User: The target is an ABM domain-containing protein from Acetobacter: MSEEITVVAFVKAKPGAEQQVADAMKGCVAPTRQEAGNLSYVPQKDQDDPQTFVFVERWVSRQSLNEHMETPHFKAMIASVQDLLDAPVTVHVLKPLAGV

The starting nanobody, numbered sequentially along its chain, is: DVQLVESGGGLVQAGGSLRVSCAASGRSIRKYVIGWFRQAPGKEREFVAAIVPIEGKTYYADSVKGRFTISRDSAKNTVYLQMNSLKPEDTAVYYCAASWIYSEEMIYSERLYQYWGQGTQVTVSS

Predicted complex (target, then binder):
Amino acid sequence: MSEEITVVAFVKAKPGAEQQVADAMKGCVAPTRQEAGNLSYVPQKDQDDPQTFVFVERWVSRQSLNEHMETPHFKAMIASVQDLLDAPVTVHVLKPLAGV
Amino acid sequence: DVQLVESGGGLVQAGGSLRVSCAASGRSIRKYVIGWFRQAPGKEREFVAAIVPIEGKTYYADSVKGRFTISRDSAKNTVYLQMNSLKPEDTAVYYCAASWIYSEEMIYSERLYQYWGQGTQVTVSS
């Protein structure tokens, strides 16, 4: 309950690589949602910047996120896009502000 | 995958300086977070420093601030840790680590880093 986390992960594709990045992100959805610690996992694209994609995720705990990053499907997704990105994947691990 | 090999360790007298290097192969480290960790005998491995692919952005453990400088040479695919004003307490095996994920919150944690070198021994005599 208080261990649940929201994760926002920014993925910046190189110009011209946007579709390849989007496809790789989509390929990671089904296996991630099968992980016991995953509560939701939704890749999204920025409506104003075609290079920007965002995973919006919920996990039961930080440990669940750590385990996700060790899975074959996560590693495969990262390997497929590493040379297609303009920036490292930037991850924010979040909790609600107090009182909300 | 990226492979990391540390070098430049050795024996140095207290107050001295030493530069250790982390040479990467397999992939360019330009877009990776690179960290240095160290482990003294009988202690847990601890964060030392990190450099991120944001110009001028570095992180240091409080115990090394002002004495150690991390830097990157992308042309040589190498990260350096310049260690000045060395103390016996700096004696440890120094490990280089890499992550394709940047998180300011997680930068200090071993768990952020997916790739690790074998380590290089630094011994500071009194």
């Amino acid at each position: 309950m208080s261990e649940e986390i929201t994760v926002v992960a920014f993925v910046k594709a190189k110009p011209g690589a946007e579709q390849q990045v989007a496809d790789a992100m989509k390929g990671c959805v089904a296996p991630t949602r099968q992980e016991a610690g995953n509560l939701s996992y939704v890749p999204q694209k920025d409506q104003d910047d075609p290079q920007t994609f965002v995973f919006v995720e919920r996990w039961v705990s930080r440990q669940s996120l750590n385990e996700h990053m060790e899975t074959p499907h996560f590693k495969a997704m990262i390997a497929s896009v590493q040379d297609l990105l303009d920036a490292p994947v930037t991850v924010h691990v979040l909790k609600p502000l107090a009182g909300v | 995958d990226v492979q990391l090999v540390e070098s430049g360790g050795g024996l140095v007298q207290a107050g001295g300086s030493l530069r250790v290097s982390c040479a990467a192969s397999g992939r360019s480290i330009r877009k990776y977070v690179i960290g240095w960790f160290r482990q003294a005998p009988g202690k847990e491995r601890e964060f030392v420093a990190a450099i991120v692919p944001i110009e001028g952005k570095t992180y240091y453990a409080d115990s090394v601030k002002g004495r150690f400088t991390i830097s990157r040479d992308s042309a040589k695919n190498t990260v350096y840790l310049q260690m000045n004003s060395l103390k016996p307490e700096d004696t440890a095996v120094y490990y280089c680590a890499a992550s394709w994920i940047y998180s300011e919150e997680m930068i200090y944690s071993e768990r952020l880093y997916q790739y690790w070198g074998q380590g290089t021994q630094v011994t500071v005599s009194s």

Reply: All structures and outcomes here are computed predictions, untested by experiment.

User: Is Pro53Val/Trp100Phe/Met106Leu in the binder tolerated without loss of affinity?

Reply: Yes, and predicted affinity even improves greatly, making this the current lead. In CDR3, Trp100 lay against target Phe74 and Ile78. Phe100 nestles among Ile78, Val81, Gln82, Leu85 and Val89, and forms a backbone hydrogen bond with Val89. Met106 only grazed the target, whereas Leu106 rests on its Met69 and Val93. In CDR2, Val53 gives up proline's contact with target Pro88. Better hydrophobic packing is a plausible cause, but this round cannot separate the three changes.

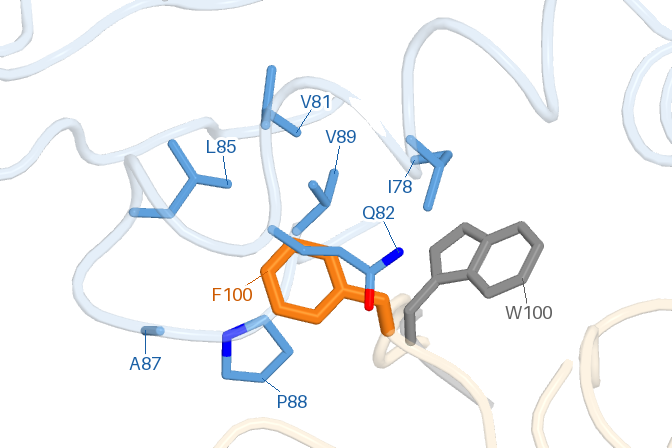
Trp100Phe near target Ile78, Val81, Leu85 and Val89, with the old side chain gray, the new one orange and target residues blue. These views use one predicted model apiece and draw its polar contacts as dashes; the text counts only contacts that most of the models share.

User: Is Tyr32Ser harmful or helpful?

Reply: Harmful, the predictions suggest. Tyr32 in CDR1 hydrogen-bonds to target Gln82, while serine makes no lasting contact. Binder Phe100 also loses its packing against target Ile78, Leu85 and Val89, so the tyrosine may help support CDR3.

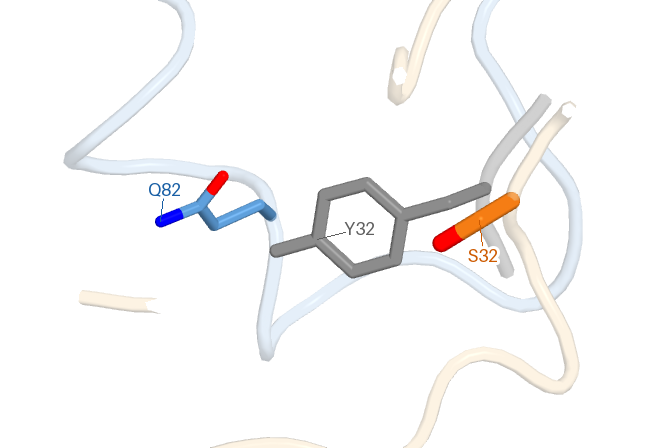
Tyr32Ser beside target Gln82.

User: Does Arg27Tyr compromise binding relative to the current lead?

Reply: Yes, predicted binding suffers badly. Arg27 in CDR1 forms a salt bridge with target Asp83. Tyrosine still touches and hydrogen-bonds to that aspartate, which suggests that the positive charge is what matters.

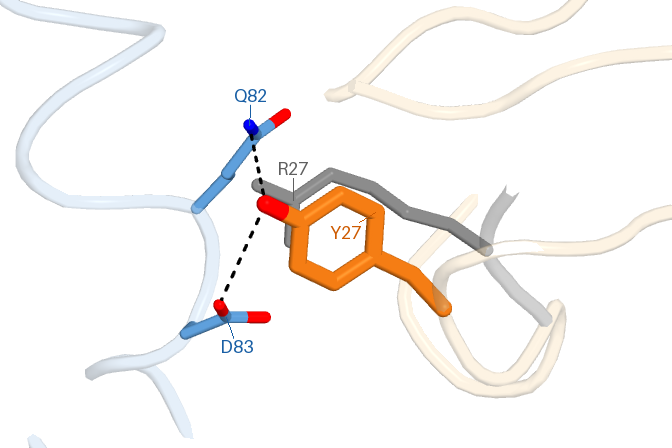
Arg27Tyr beside target Gln82 and Asp83.

User: Would you expect Phe100Leu/Ile101Thr/Ser103Glu to help this binder engage the target?

Reply: No, it is expected to hinder engagement. Leu100 keeps most of phenylalanine's contacts, but polar Thr101 only skims target Phe74, Ile78 and Val91, where isoleucine sat snugly. Glu103 gains a salt bridge with target Arg62 and loses serine's hydrogen bond to the Val91 backbone. Any of these CDR3 changes could be responsible.

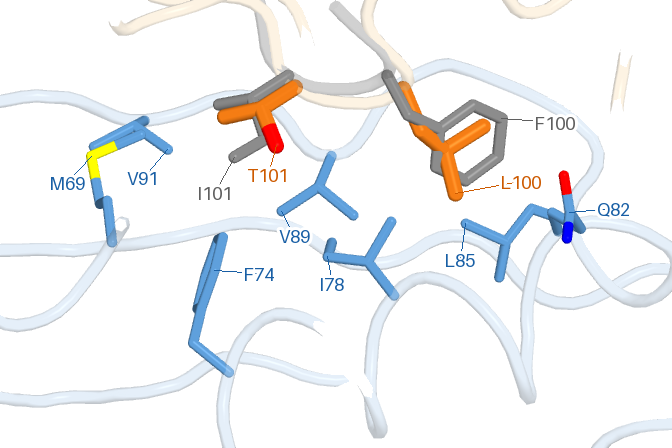
Phe100Leu/Ile101Thr near target Phe74, Ile78, Leu85, Val89 and Val91.

User: Does Tyr32Gln make the binder stick better to the target?

Reply: No, it makes modelled binding worse. Glutamine can form hydrogen bonds, yet it neither keeps tyrosine's bond to target Gln82 nor finds another stable contact. The rigid ring probably helps hold a bonding group in place.

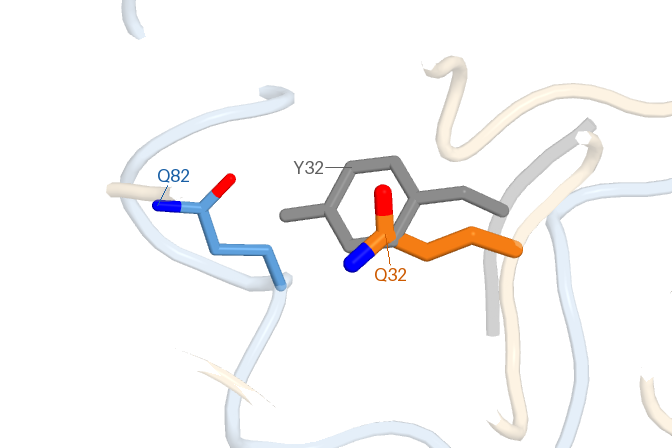
Tyr32Gln beside target Gln82.

User: Is the Phe100Trp variant a stronger or weaker binder than the current lead?

Reply: Much weaker, by prediction. The restored tryptophan keeps the backbone bond to target Val89, but lies against Phe74 and Ile78 and gives up packing with Val81, Gln82, Leu85 and Val89. Its double ring seems too large for the spot phenylalanine occupies. This reversal isolates Phe100 as an important part of the first round's gain.

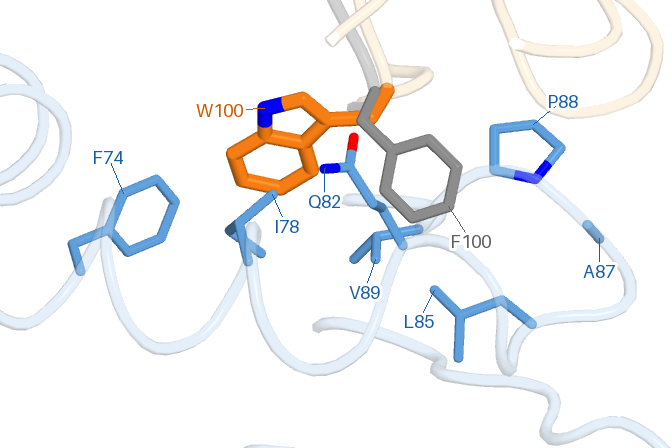
Phe100Trp near target Phe74, Ile78, Gln82, Leu85 and Val89.

User: Is Tyr32Trp tolerated without loss of affinity?

Reply: No, predicted affinity drops. Tryptophan leans on target Gln82 but lacks tyrosine's hydrogen bond to it. Together with the serine and glutamine results, this suggests the position needs both a ring and a well-placed hydroxyl.

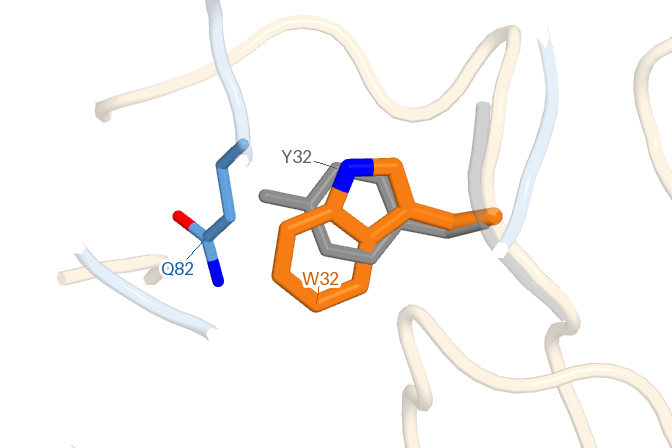
Tyr32Trp beside target Gln82.

User: Is Arg27Lys/Tyr32Arg/Tyr102Asp harmful or helpful?

Reply: Very harmful, according to the predictions. In the current lead, Arg27 pairs with target Asp83 and Tyr32 with target Gln82. Tyr102 in CDR3 rests on target Pro88, its backbone bonding to those of Val89 and Val91. The variant cannot be placed reliably on the target, so there are no new contacts to explain the loss.

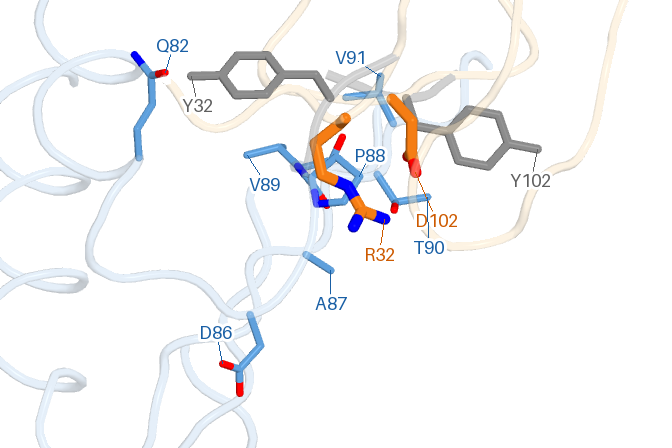
Tyr102Asp and Tyr32Arg, laid onto the current lead's pose, near target Gln82, Pro88, Val89 and Val91.

User: Does Ile101Phe compromise binding relative to the current lead?

Reply: Yes, it compromises predicted binding. Phenylalanine keeps isoleucine's contacts with target Phe74, Ile78 and Val91 and adds Met69 and Val89. However, binder Lys31, Tyr32 and Glu105 lose their hydrogen bonds to target Leu85, Gln82 and Arg62, respectively. The bulkier side chain may nudge the rest of the binder out of position.

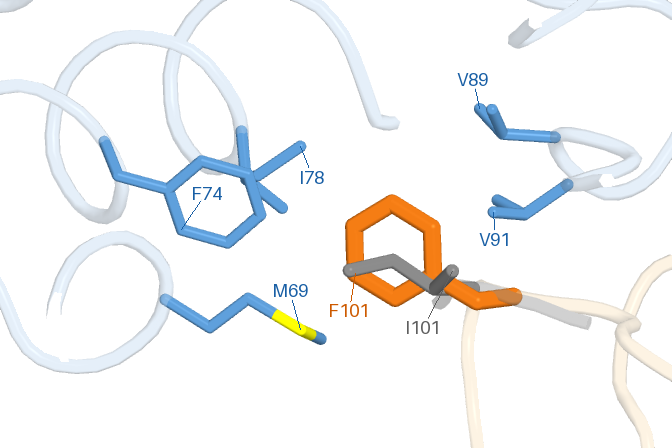
Ile101Phe among target Met69, Phe74, Ile78, Val89 and Val91.

User: Would you expect Leu106Met to help this binder engage the target?

Reply: No, modelled engagement is about the same, so Leu106 stays. Methionine touches target Val91 in place of leucine's Met69 and Val93. Either hydrophobic side chain seems to serve, implying that this position added little in the first round.

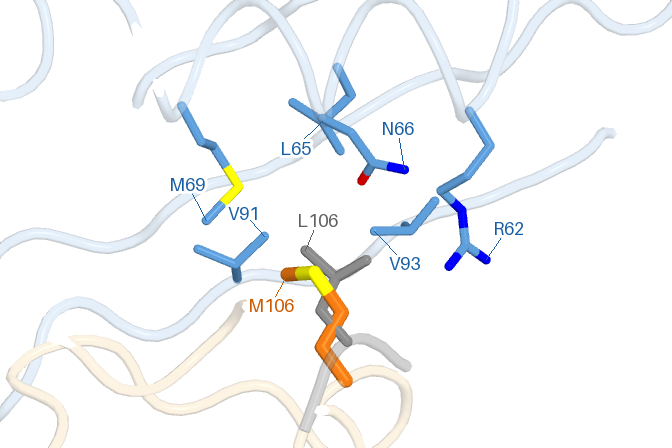
Leu106Met near target Met69, Val91 and Val93.

User: Does Ile101Val make the binder stick better?

Reply: Yes, it improves predicted binding and joins the current lead. Valine, one carbon smaller, keeps target Ile78 and Val91 but lets go of Phe74. Binder Tyr32 now presses against target Gln82, and binder Glu105 gains packing and a salt bridge with target Arg62. A compact, nonpolar side chain may let the surrounding interface settle more closely.

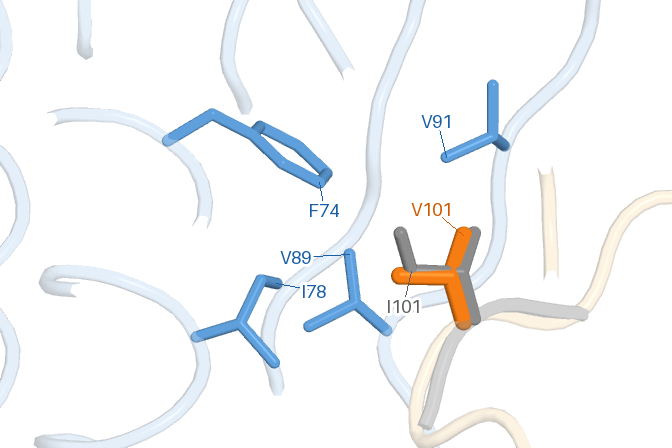
Ile101Val among target Phe74, Ile78, Val89 and Val91.

User: Is the Arg111Ser variant a stronger or weaker binder than that new lead?

Reply: Stronger, as computed, and it becomes the current lead. Arg111 in CDR3 lay against Asn66 on a target helix. Serine keeps that contact while touching and hydrogen-bonding to target Glu70. Binder Val101 now reaches target Phe74, and binder Leu106 reaches target Leu65, so the small side chain may allow a closer fit. Binder Glu105 loses its salt bridge with target Arg62, which appears dispensable.

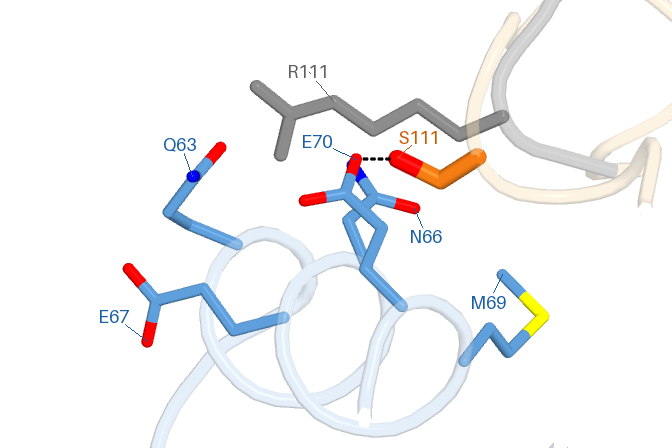
Arg111Ser near target Asn66, Met69 and Glu70.

User: Is Ser103Val tolerated without loss of affinity?

Reply: No, predicted affinity falls sharply. Both residues touch target Val91, but only serine hydrogen-bonds to its backbone. Binder Val101 also loses contact with target Val91. The missing hydroxyl is a likely cause, perhaps compounded by valine's branched bulk.

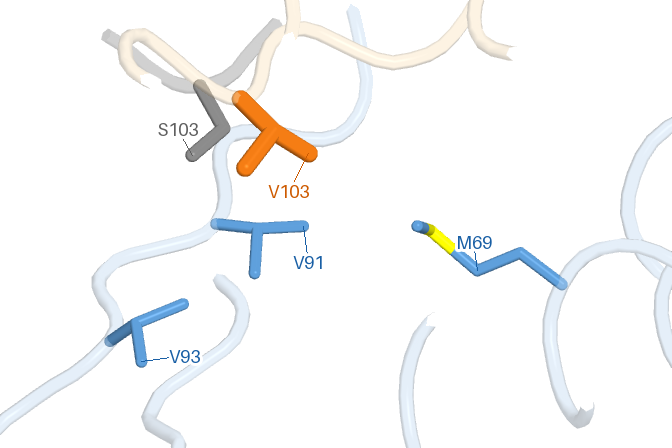
Ser103Val near target Met69, Val91 and Val93.

User: Is Glu105Phe harmful or helpful?

Reply: Harmful, going by the predictions. Phenylalanine keeps this CDR3 position's contact with target Val93 and lies against Arg62, but the hydrogen bond from the binder's backbone to Arg62 disappears. Binder Phe100 also loses its packing against target Val89. The ring may shift the loop unfavorably.

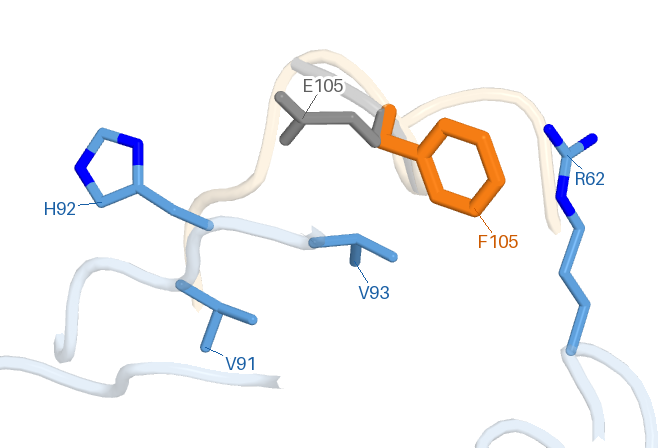
Glu105Phe near target Arg62, His92 and Val93.

User: Does Phe100Asn/Glu105Gln/Tyr115Phe compromise binding relative to the current lead?

Reply: Yes, modelled binding is far worse. Asn100 keeps the backbone bond to target Val89, but of phenylalanine's broad packing only Ile78 remains. Phe115 in CDR3 lacks the hydroxyl and loses tyrosine's hydrogen bond to target Gln82, while Gln105 preserves glutamate's contacts. That points toward positions 100 and 115, though neither change is isolated.

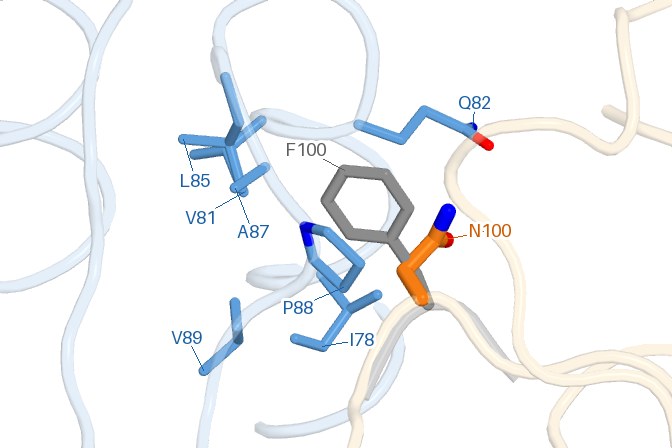
Phe100Asn near target Ile78, Val81, Leu85, Pro88 and Val89.

User: Would you expect Lys31Arg/Tyr102Phe/Glu105Tyr to help this binder engage the target?

Reply: No, it is expected to hinder engagement severely. In CDR1, Arg31 hydrogen-bonds to the target backbone at Asp86 instead of Leu85 and, like lysine, sits near the positive charge of target Lys14. Phe102 keeps its backbone bonds but loses target Pro88. Tyr105 touches target Arg62 and Val93, trading its backbone's bond to Arg62 for one from the side chain. These shifts do not reveal which change costs most.

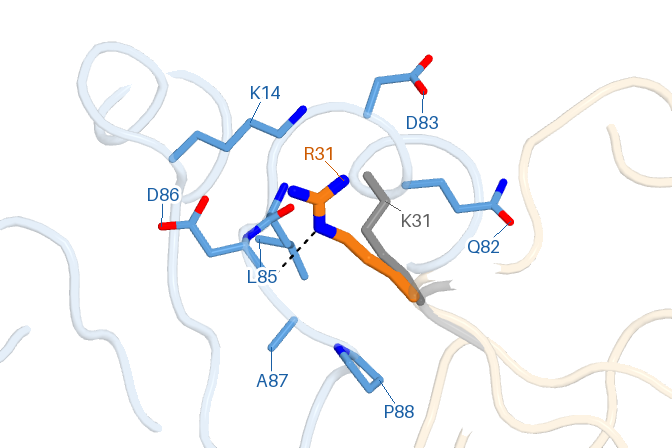
Lys31Arg near target Lys14, Leu85 and Asp86.

User: Which design comes out best overall?

Reply: The one carrying Pro53Val/Trp100Phe/Ile101Val/Met106Leu/Arg111Ser, which has a confidently modelled interface and is predicted to bind far better than the start: DVQLVESGGGLVQAGGSLRVSCAASGRSIRKYVIGWFRQAPGKEREFVAAIVVIEGKTYYADSVKGRFTISRDSAKNTVYLQMNSLKPEDTAVYYCAASFVYSEELIYSESLYQYWGQGTQVTVSS

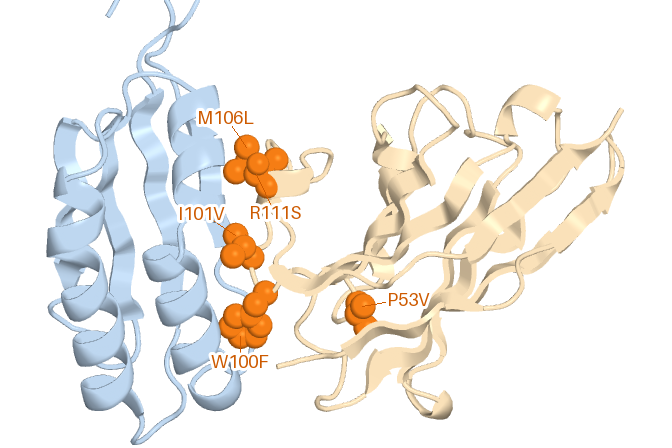
The whole final complex, with the target pale blue, the binder pale orange and side chains that differ from the start as orange spheres.

User: What does this target want from a binder?

Reply: The predictions favor a CDR3 whose backbone, at positions 100 and 102, pairs with target Val89 and Val91, supported by hydrophobic side chains of fitting size. Phe100 fills the patch around target Ile78, Val81 and Leu85, compact Val101 sits beside it, and either leucine or methionine serves at 106. Small, polar serines suit 103 and 111, bonding to the target's Val91 backbone and Glu70.

Around that core, they favor Arg27 for its charge opposite target Asp83 and Tyr32 for its bond to target Gln82, and they prefer glutamate to phenylalanine at 105. Binder Lys31, Tyr102 and Tyr115 also make contacts that seem worth keeping, though they, like Val53, are never changed alone.

The predictions disfavor extra bulk at 100 or 101, losing the hydroxyl at 32 or 103, and removing the charge at 27. Polar side chains at 100 or 101 also look unfavorable, although that evidence comes only from combined changes.